A tryptophan sits in a loop of the target, a DUF488 domain-containing protein, with a valine beside it and arginines close by on either side. This loop and a neighboring helix formed the site for a 63-residue minibinder built from two helices.

Target sequence: MTIEIQRIYENNQSEGTRILVDRVWPRGISKEDANLDFWLKELAPTTELRKWFNHDPKLYAAFKEKYAKELRDNESQKEAFEKLKSIISNTENDVILLFAAKDEQHNQAVVLQDLLN

Starting binder, the first working design: GYLTYKELKDIFMDLVEAAEEIINQLEEKKEANGGKPFTDEEQRLYDAAWAIRDIYAKYFDDQ

Backbone model:
Amino acid sequence: MTIEIQRIYENNQSEGTRILVDRVWPRGISKEDANLDFWLKELAPTTELRKWFNHDPKLYAAFKEKYAKELRDNESQKEAFEKLKSIISNTENDVILLFAAKDEQHNQAVVLQDLLN
Amino acid sequence: GYLTYKELKDIFMDLVEAAEEIINQLEEKKEANGGKPFTDEEQRLYDAAWAIRDIYAKYFDDQ
């Protein structure tokens, strides 16, 4: 079992337990086409943190620390992270963390992958 | 006096959060209705919610 990340707009969908980790439903994708097992929208960074970060690579290290702190301190995000860990422990399939952002290297899915490894 | 830039930015951040909830509610309603297209009214709300997110980026870029 591996934890992979993939942009949800990628045409060649990775097989496995597919989990969307964005706060807002991705524009232009139907629920049927997304083929999700879970949408953990409460797992996403707060609106304030997302707007501050704005995918700036220079801010990524600080973003990672701030997001990890949110996951420990904010009740809804903490519960969603525990649910994510439970899903991972209960599946024999690879886990695919899906995100909409164009920056595939500096986003919350990458942070989650790092925290889970 | 008038609202400061920071106070206006905070108000628009609240609007962005509300817009995101509107988007999610409309998508959940669409799923519950078998994936049928939005009504004209729903489509206008959906487009407006996305526009609010675009306005935030356009007018409140960090400097």

All structures and binding outcomes here were estimated by computation, and none has been measured.

The first trial made the change E17Y in the binder's first helix, where Glu17 had touched and hydrogen-bonded to the target's Thr47. In predicted binding, the advantage went to the working design. Tyr17 lay against the target's Thr47, Arg50 and Lys51 and bonded to the backbone of the latter two. These contacts may not have repaid the loss of the Thr47 bond and of a negative charge near basic residues.

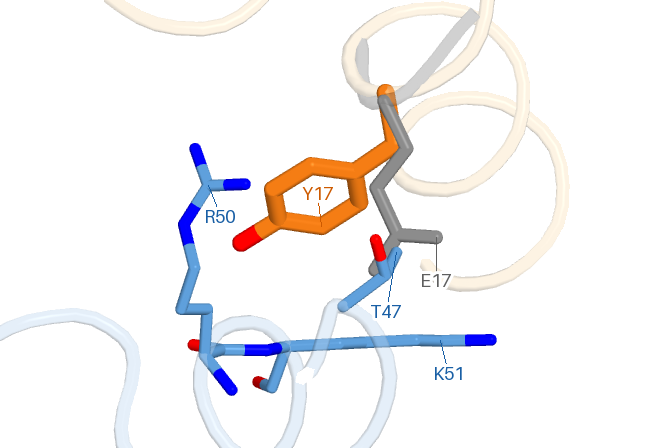
E17Y, with the old binder laid onto the new pose, the old side chain in gray, the new in orange, and target Thr47, Arg50 and Lys51 in blue. Here and below, any dashes link polar atoms that lie close in one sampled model; the text goes by what most predictions agree on, which may be fewer bonds.

Next, E27D shortened a binder glutamate that had rested on the loop tryptophan, the target's Trp25. The prediction classed it as strongly affinity-reducing. The binder could no longer be placed reliably. Because aspartate keeps the charge, the likely problem was its shorter reach or its poorer fit in a helix.

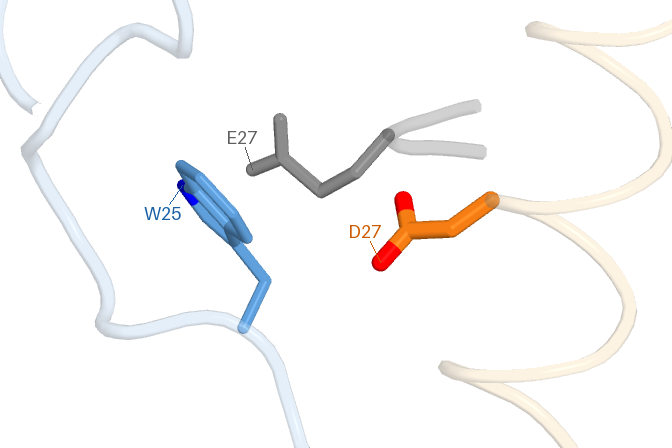
E27D beside the target's Trp25.

The third trial paired Q25E with W50N. The binder's Gln25 had no lasting contact, while Trp50, on its second helix, leaned on the target's Val24 and Arg27. With both changes in place, the binder was predicted to roughly match the working design, which was retained. Asn50 only grazed Arg27, and the binder sat differently, so the tie said little about the tryptophan's worth in the original pose.

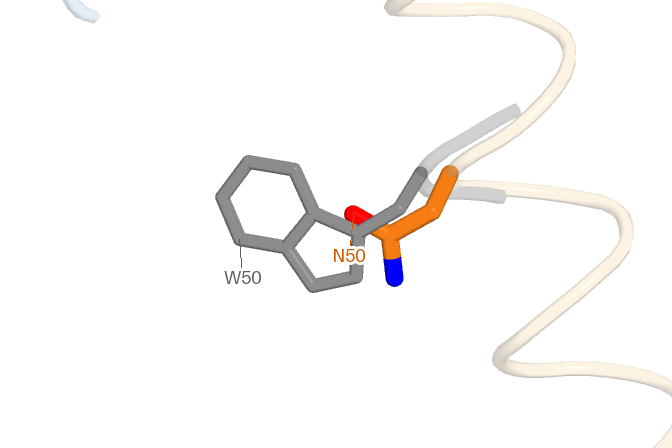
W50N, with the old binder laid onto the new pose and no target residue near enough to draw.

M13Y and V16L also came together. The binder's Met13 had lain against the target's Glu48, and its Val16 had brushed the target's Thr47 and Lys51. For this variant, the modelled interface bound worse. The pose shifted, with Tyr13 settling on Thr47, Arg50 and Lys51, Leu16 finding no steady partner, and the binder's Tyr56 leaving Lys51. Either change could have been responsible.

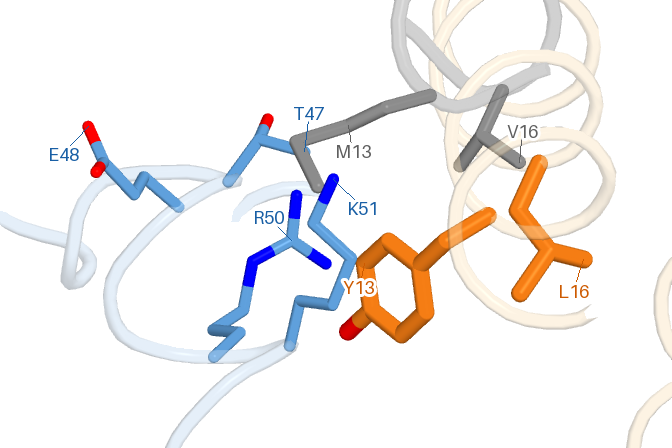
M13Y and V16L with the target's Thr47, Glu48, Arg50 and Lys51.

The fifth trial combined M13W and E27Q, replacing the methionine on the target's Glu48 and the glutamate on its Trp25. With this pair, the target was expected to be held more tightly, and the variant became the working design. Trp13 covered the target's Thr47, Arg50 and Lys51 and hydrogen-bonded to Thr47, while Gln27 stayed on Trp25 and added a hydrogen bond. The binder's Asp10 and Asp54 formed salt bridges with the target's Lys51 and Arg27, respectively, and its Arg53 no longer crowded the positive Arg50 and Lys51. An indole offers both a broad face and a hydrogen-bond donor, which plausibly suited this patch, though this trial alone could not divide the credit.

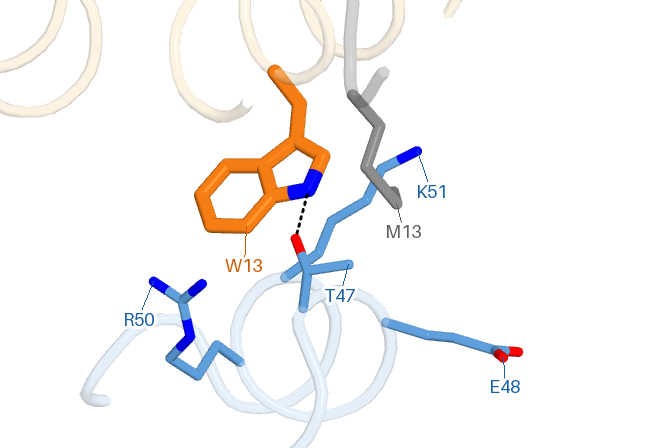
M13W with the target's Thr47, Glu48, Arg50 and Lys51.

E20H then replaced a binder glutamate that touched the target's Val24 and formed a salt bridge with its Arg50. As far as predicted binding went, the change was severely detrimental. His20 kept the Val24 contact but lost the bridge, and the binder's Trp13 lost its packing against the target's Thr47. The binder's Glu17 paired with Arg50 instead, which suggested that an acid elsewhere was no substitute for one at position 20.

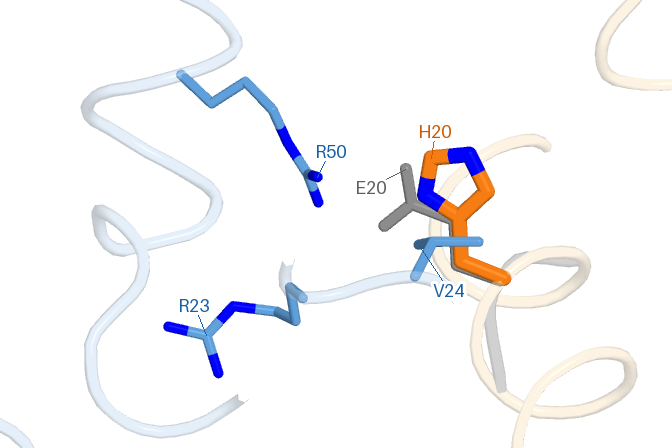
E20H among the target's Arg23, Val24 and Arg50.

In the seventh trial, Q27D and F60A altered the binder's Gln27, bonded to the target's Trp25, and its Phe60, whose backbone bonded to the target's Asn54. The computed comparison favored the working design by a wide margin. No dependable pose emerged. Aspartate at position 27 had already fared badly alone and may have sufficed here, leaving the effect of the alanine unknown.

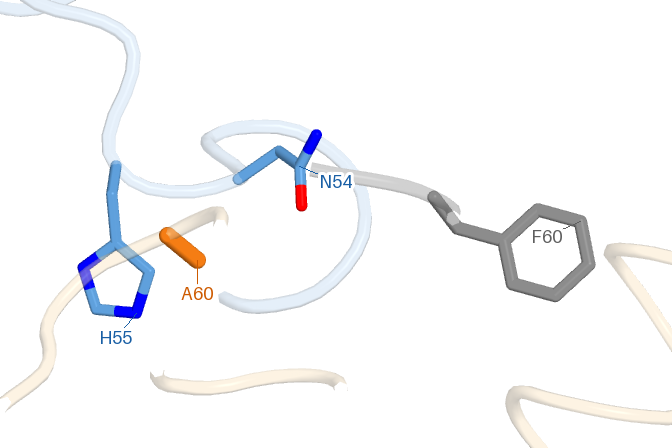
F60A near the target's Asn54 and His55, with the variant laid onto the earlier design's pose.

N24Y put an aromatic ring in place of the binder's Asn24, which had hydrogen-bonded to the backbone of the target's Arg23 and Trp25 and rested against its Trp39. This mutant was classified as sharply reducing predicted affinity. Its position on the target was uncertain. Tyrosine was probably unable to reproduce the bonds that a compact amide made with the loop.

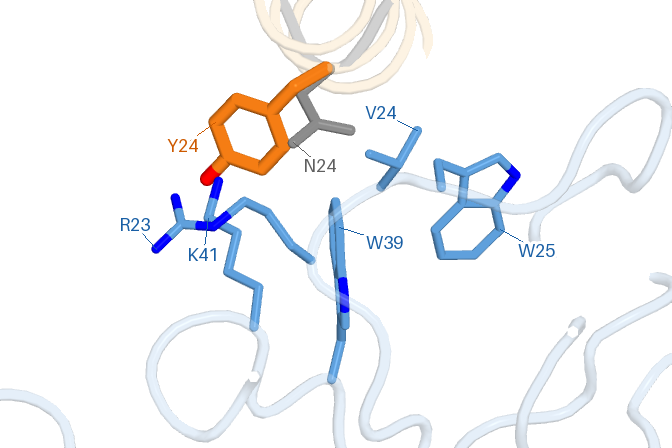
N24Y laid onto the earlier design's pose, with the target's Arg23, Val24, Trp25, Trp39 and Lys41.

N24T tried a small polar residue in place of the same backbone-binding asparagine. With threonine there, the binder was predicted to fall far short of the working design. Again it could not be placed with confidence. Polarity alone seemed insufficient, perhaps because a hydroxyl on a short, branched side chain lacks the reach and geometry of an amide.

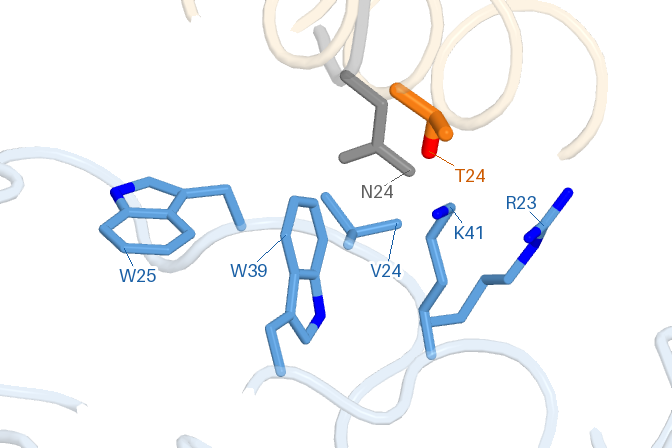
N24T with the target's Arg23, Val24, Trp25, Trp39 and Lys41.

N24M exchanged that asparagine, with its loop bonds and its contact with the target's Trp39, for a flexible, nonpolar residue. The interface was computed to bind far worse, and no trustworthy pose was found. Taken together, the three substitutions pointed to a need for asparagine's ability to both donate and accept hydrogen bonds at just this distance from the target's backbone.

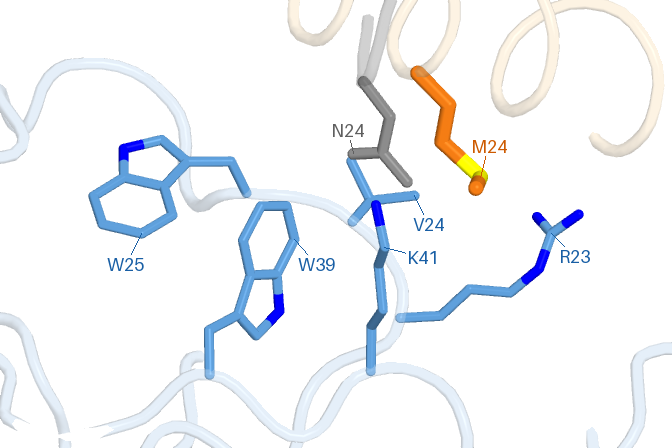
N24M with the target's Arg23, Val24, Trp25, Trp39 and Lys41.

One position along, I23S removed a binder isoleucine that sat against the target's Val24. The target was expected to be held about equally tightly, and the change was not kept. Ser23 hardly reached Val24, so this hydrophobic contact apparently contributed little. Adjacent interface residues can differ greatly in what they tolerate.

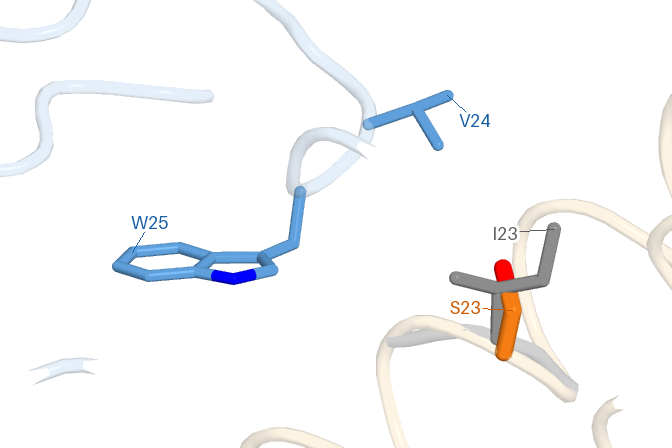
I23S beside the target's Val24 and Trp25.

E20S returned to the binder glutamate that met the target's Val24 and Arg50. For modelled binding, serine was highly detrimental. No reliable pose was available to inspect, but serine and histidine both lack the negative charge, making the loss of the Arg50 salt bridge a likely common cause.

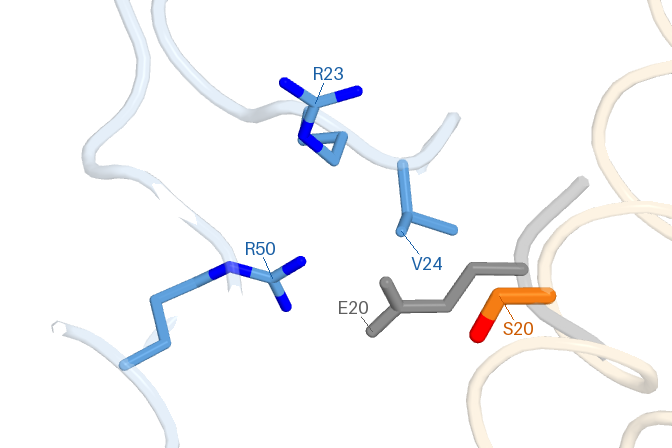
E20S laid onto the earlier design's pose, with the target's Arg23, Val24 and Arg50.

D61E lengthened an acid in the binder's C-terminal loop, where Asp61 had only skimmed the target's Asn54 and His55. Against the working design, the predicted advantage lay with the variant, and the change was carried forward. Glu61 settled against both residues, probably thanks to its extra methylene. Elsewhere, the target's Val24 traded contact with the binder's Trp50 for contact with its Asn24, and Trp50 gained a backbone hydrogen bond to the target's Arg27.

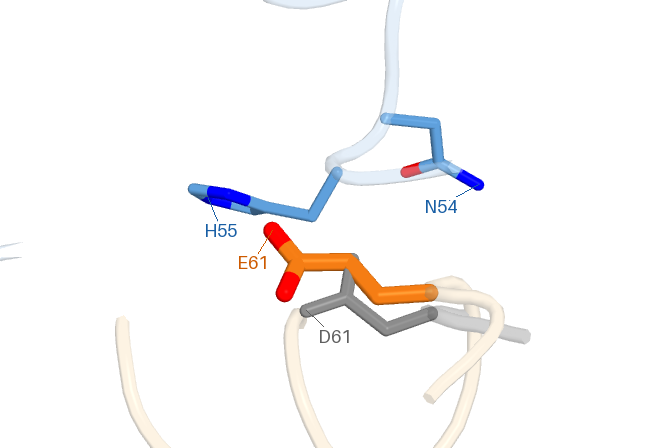
D61E beside the target's Asn54 and His55.

W50H put a smaller ring in place of that binder tryptophan, which also lay along the target's Arg27. The computed classification was affinity-reducing. His50 still touched Arg27, but the backbone bond disappeared, as did the contact between the binder's Asn24 and the target's Val24. The larger ring may have helped in this pose, although the earlier tie with asparagine, in another pose, argued against a strict requirement.

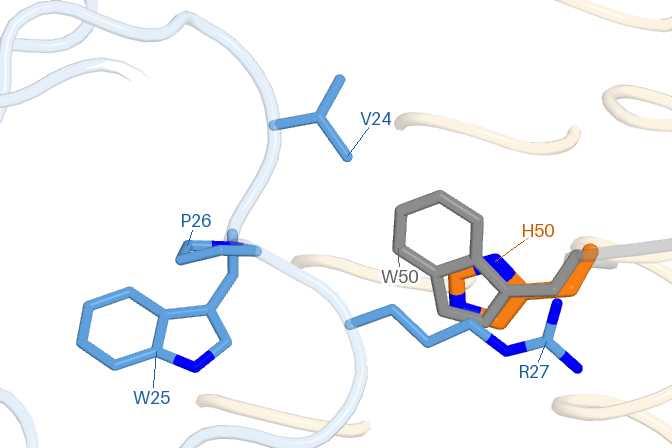
W50H with the target's Val24, Trp25, Pro26 and Arg27.

Q27E restored the starting residue where the binder's Gln27 now simply rested on the target's Trp25. With glutamate back, the binder about equalled the working design in predicted binding, and glutamine stayed. Glu27 made the same contact, so length seemed to matter more than charge. This also suggested that M13W had supplied most of the gain in the fifth trial.

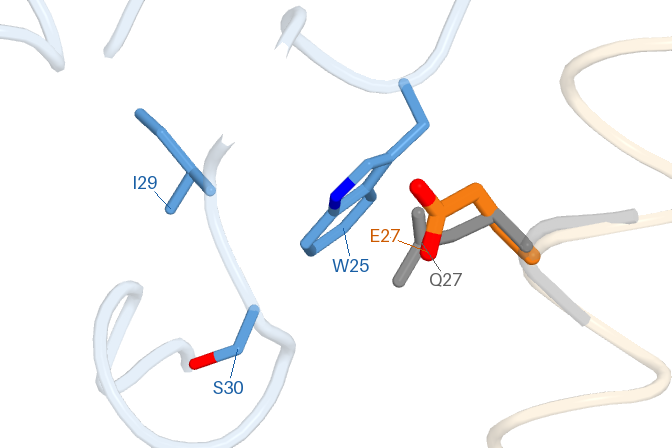
Q27E with the target's Trp25, Ile29 and Ser30.

K9H changed a lysine in the binder's first helix that made only glancing contact with the target's Asn54. For this variant, the interface was predicted to bind much worse. His9 had no consistent partner on the target, and the contacts did not explain so large a loss.

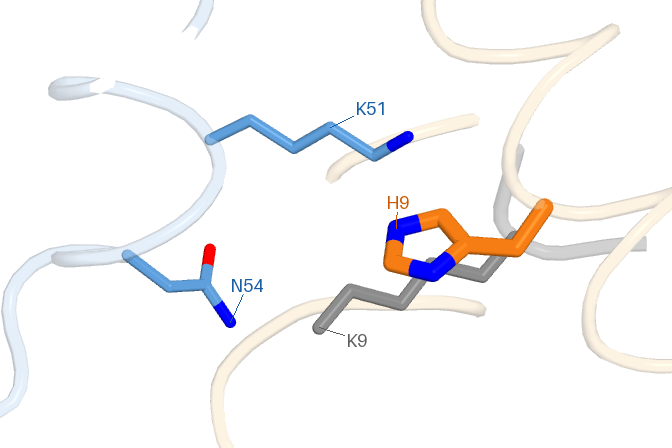
K9H near the target's Lys51 and Asn54.

D62V replaced an aspartate in the binder's terminal loop that lay close to another negative charge, the target's Asp56. With valine adopted, the target was expected to be held more tightly, and this became the working design. Val62 rested against Asp56, although the binder's Trp50 lost its backbone bond to the target's Arg27. The likely benefit was the exchange of charge repulsion for a neutral contact.

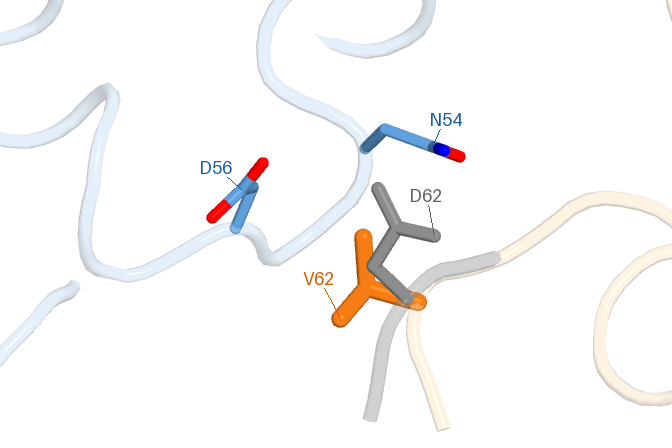
D62V beside the target's Asn54 and Asp56.

E31D shortened the binder's Glu31, which had touched the target's Lys31 and hydrogen-bonded to its backbone. As far as predicted binding went, the change was essentially neutral, and it was set aside. Asp31 kept the contact without the hydrogen bond, implying that this bond was worth little.

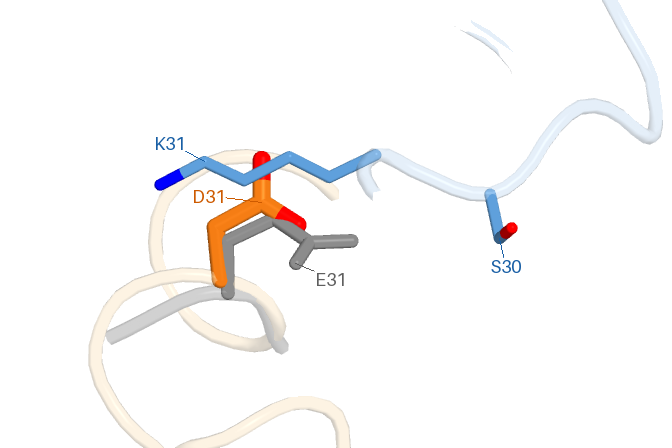
E31D beside the target's Ser30 and Lys31.

A51R introduced a long, positive side chain on the binder's second helix, where Ala51 had no regular contact with the target. The computed comparison was roughly a tie, and the working design stood. Arg51 found no steady partner either, which probably explained the indifference. The binder's Tyr46 lost a bond to the backbone of the target's Gly28, and its Glu61 came away from the target's Asn54, at no evident cost.

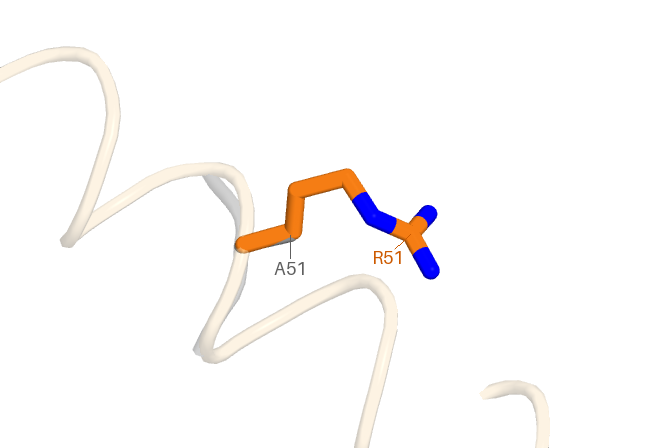
A51R, with no target residue near enough to draw.

The best design overall carried M13W, E27Q, D61E and D62V. It was predicted to bind far better than the starting binder, and its interface was modelled with confidence.

Final sequence: GYLTYKELKDIFWDLVEAAEEIINQLQEKKEANGGKPFTDEEQRLYDAAWAIRDIYAKYFEVQ

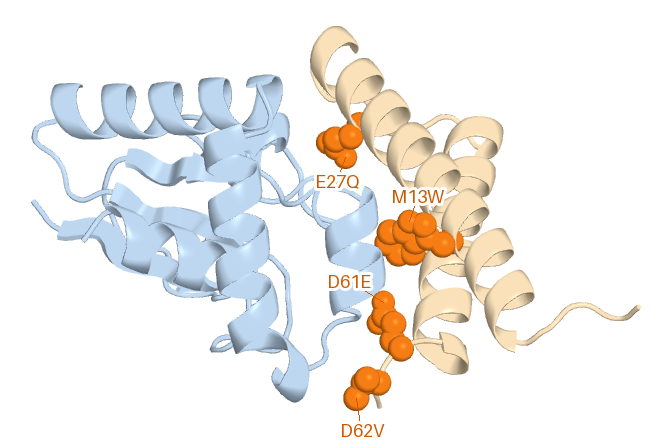
The whole final complex, with the target in pale blue, the binder in pale orange, and side chains that differ from the start as orange spheres.

For this target, the predictions favored a first helix with precisely placed polar groups: asparagine at binder position 24 to bond with the backbone of the target's Arg23 and Trp25, glutamate at 20 to pair with the target's Arg50, and glutamine or glutamate at 27 to reach Trp25. They also favored keeping the binder's Lys9, for unclear reasons, and preferred tryptophan to histidine at 50, beside the target's Arg27. Predicted gains came with tryptophan at 13, spread over the target's Thr47, Arg50 and Lys51, with a longer acid at 61 against the target's Asn54 and His55, and with an uncharged valine at 62 next to the target's Asp56.

Binder positions 23, 31 and 51 tolerated the substitutions tried. What the predictions argued against was replacing the binder's Asn24, removing the charge of its Glu20, shortening position 27 to aspartate, putting tyrosine at 17, or leaving an acid facing the target's Asp56.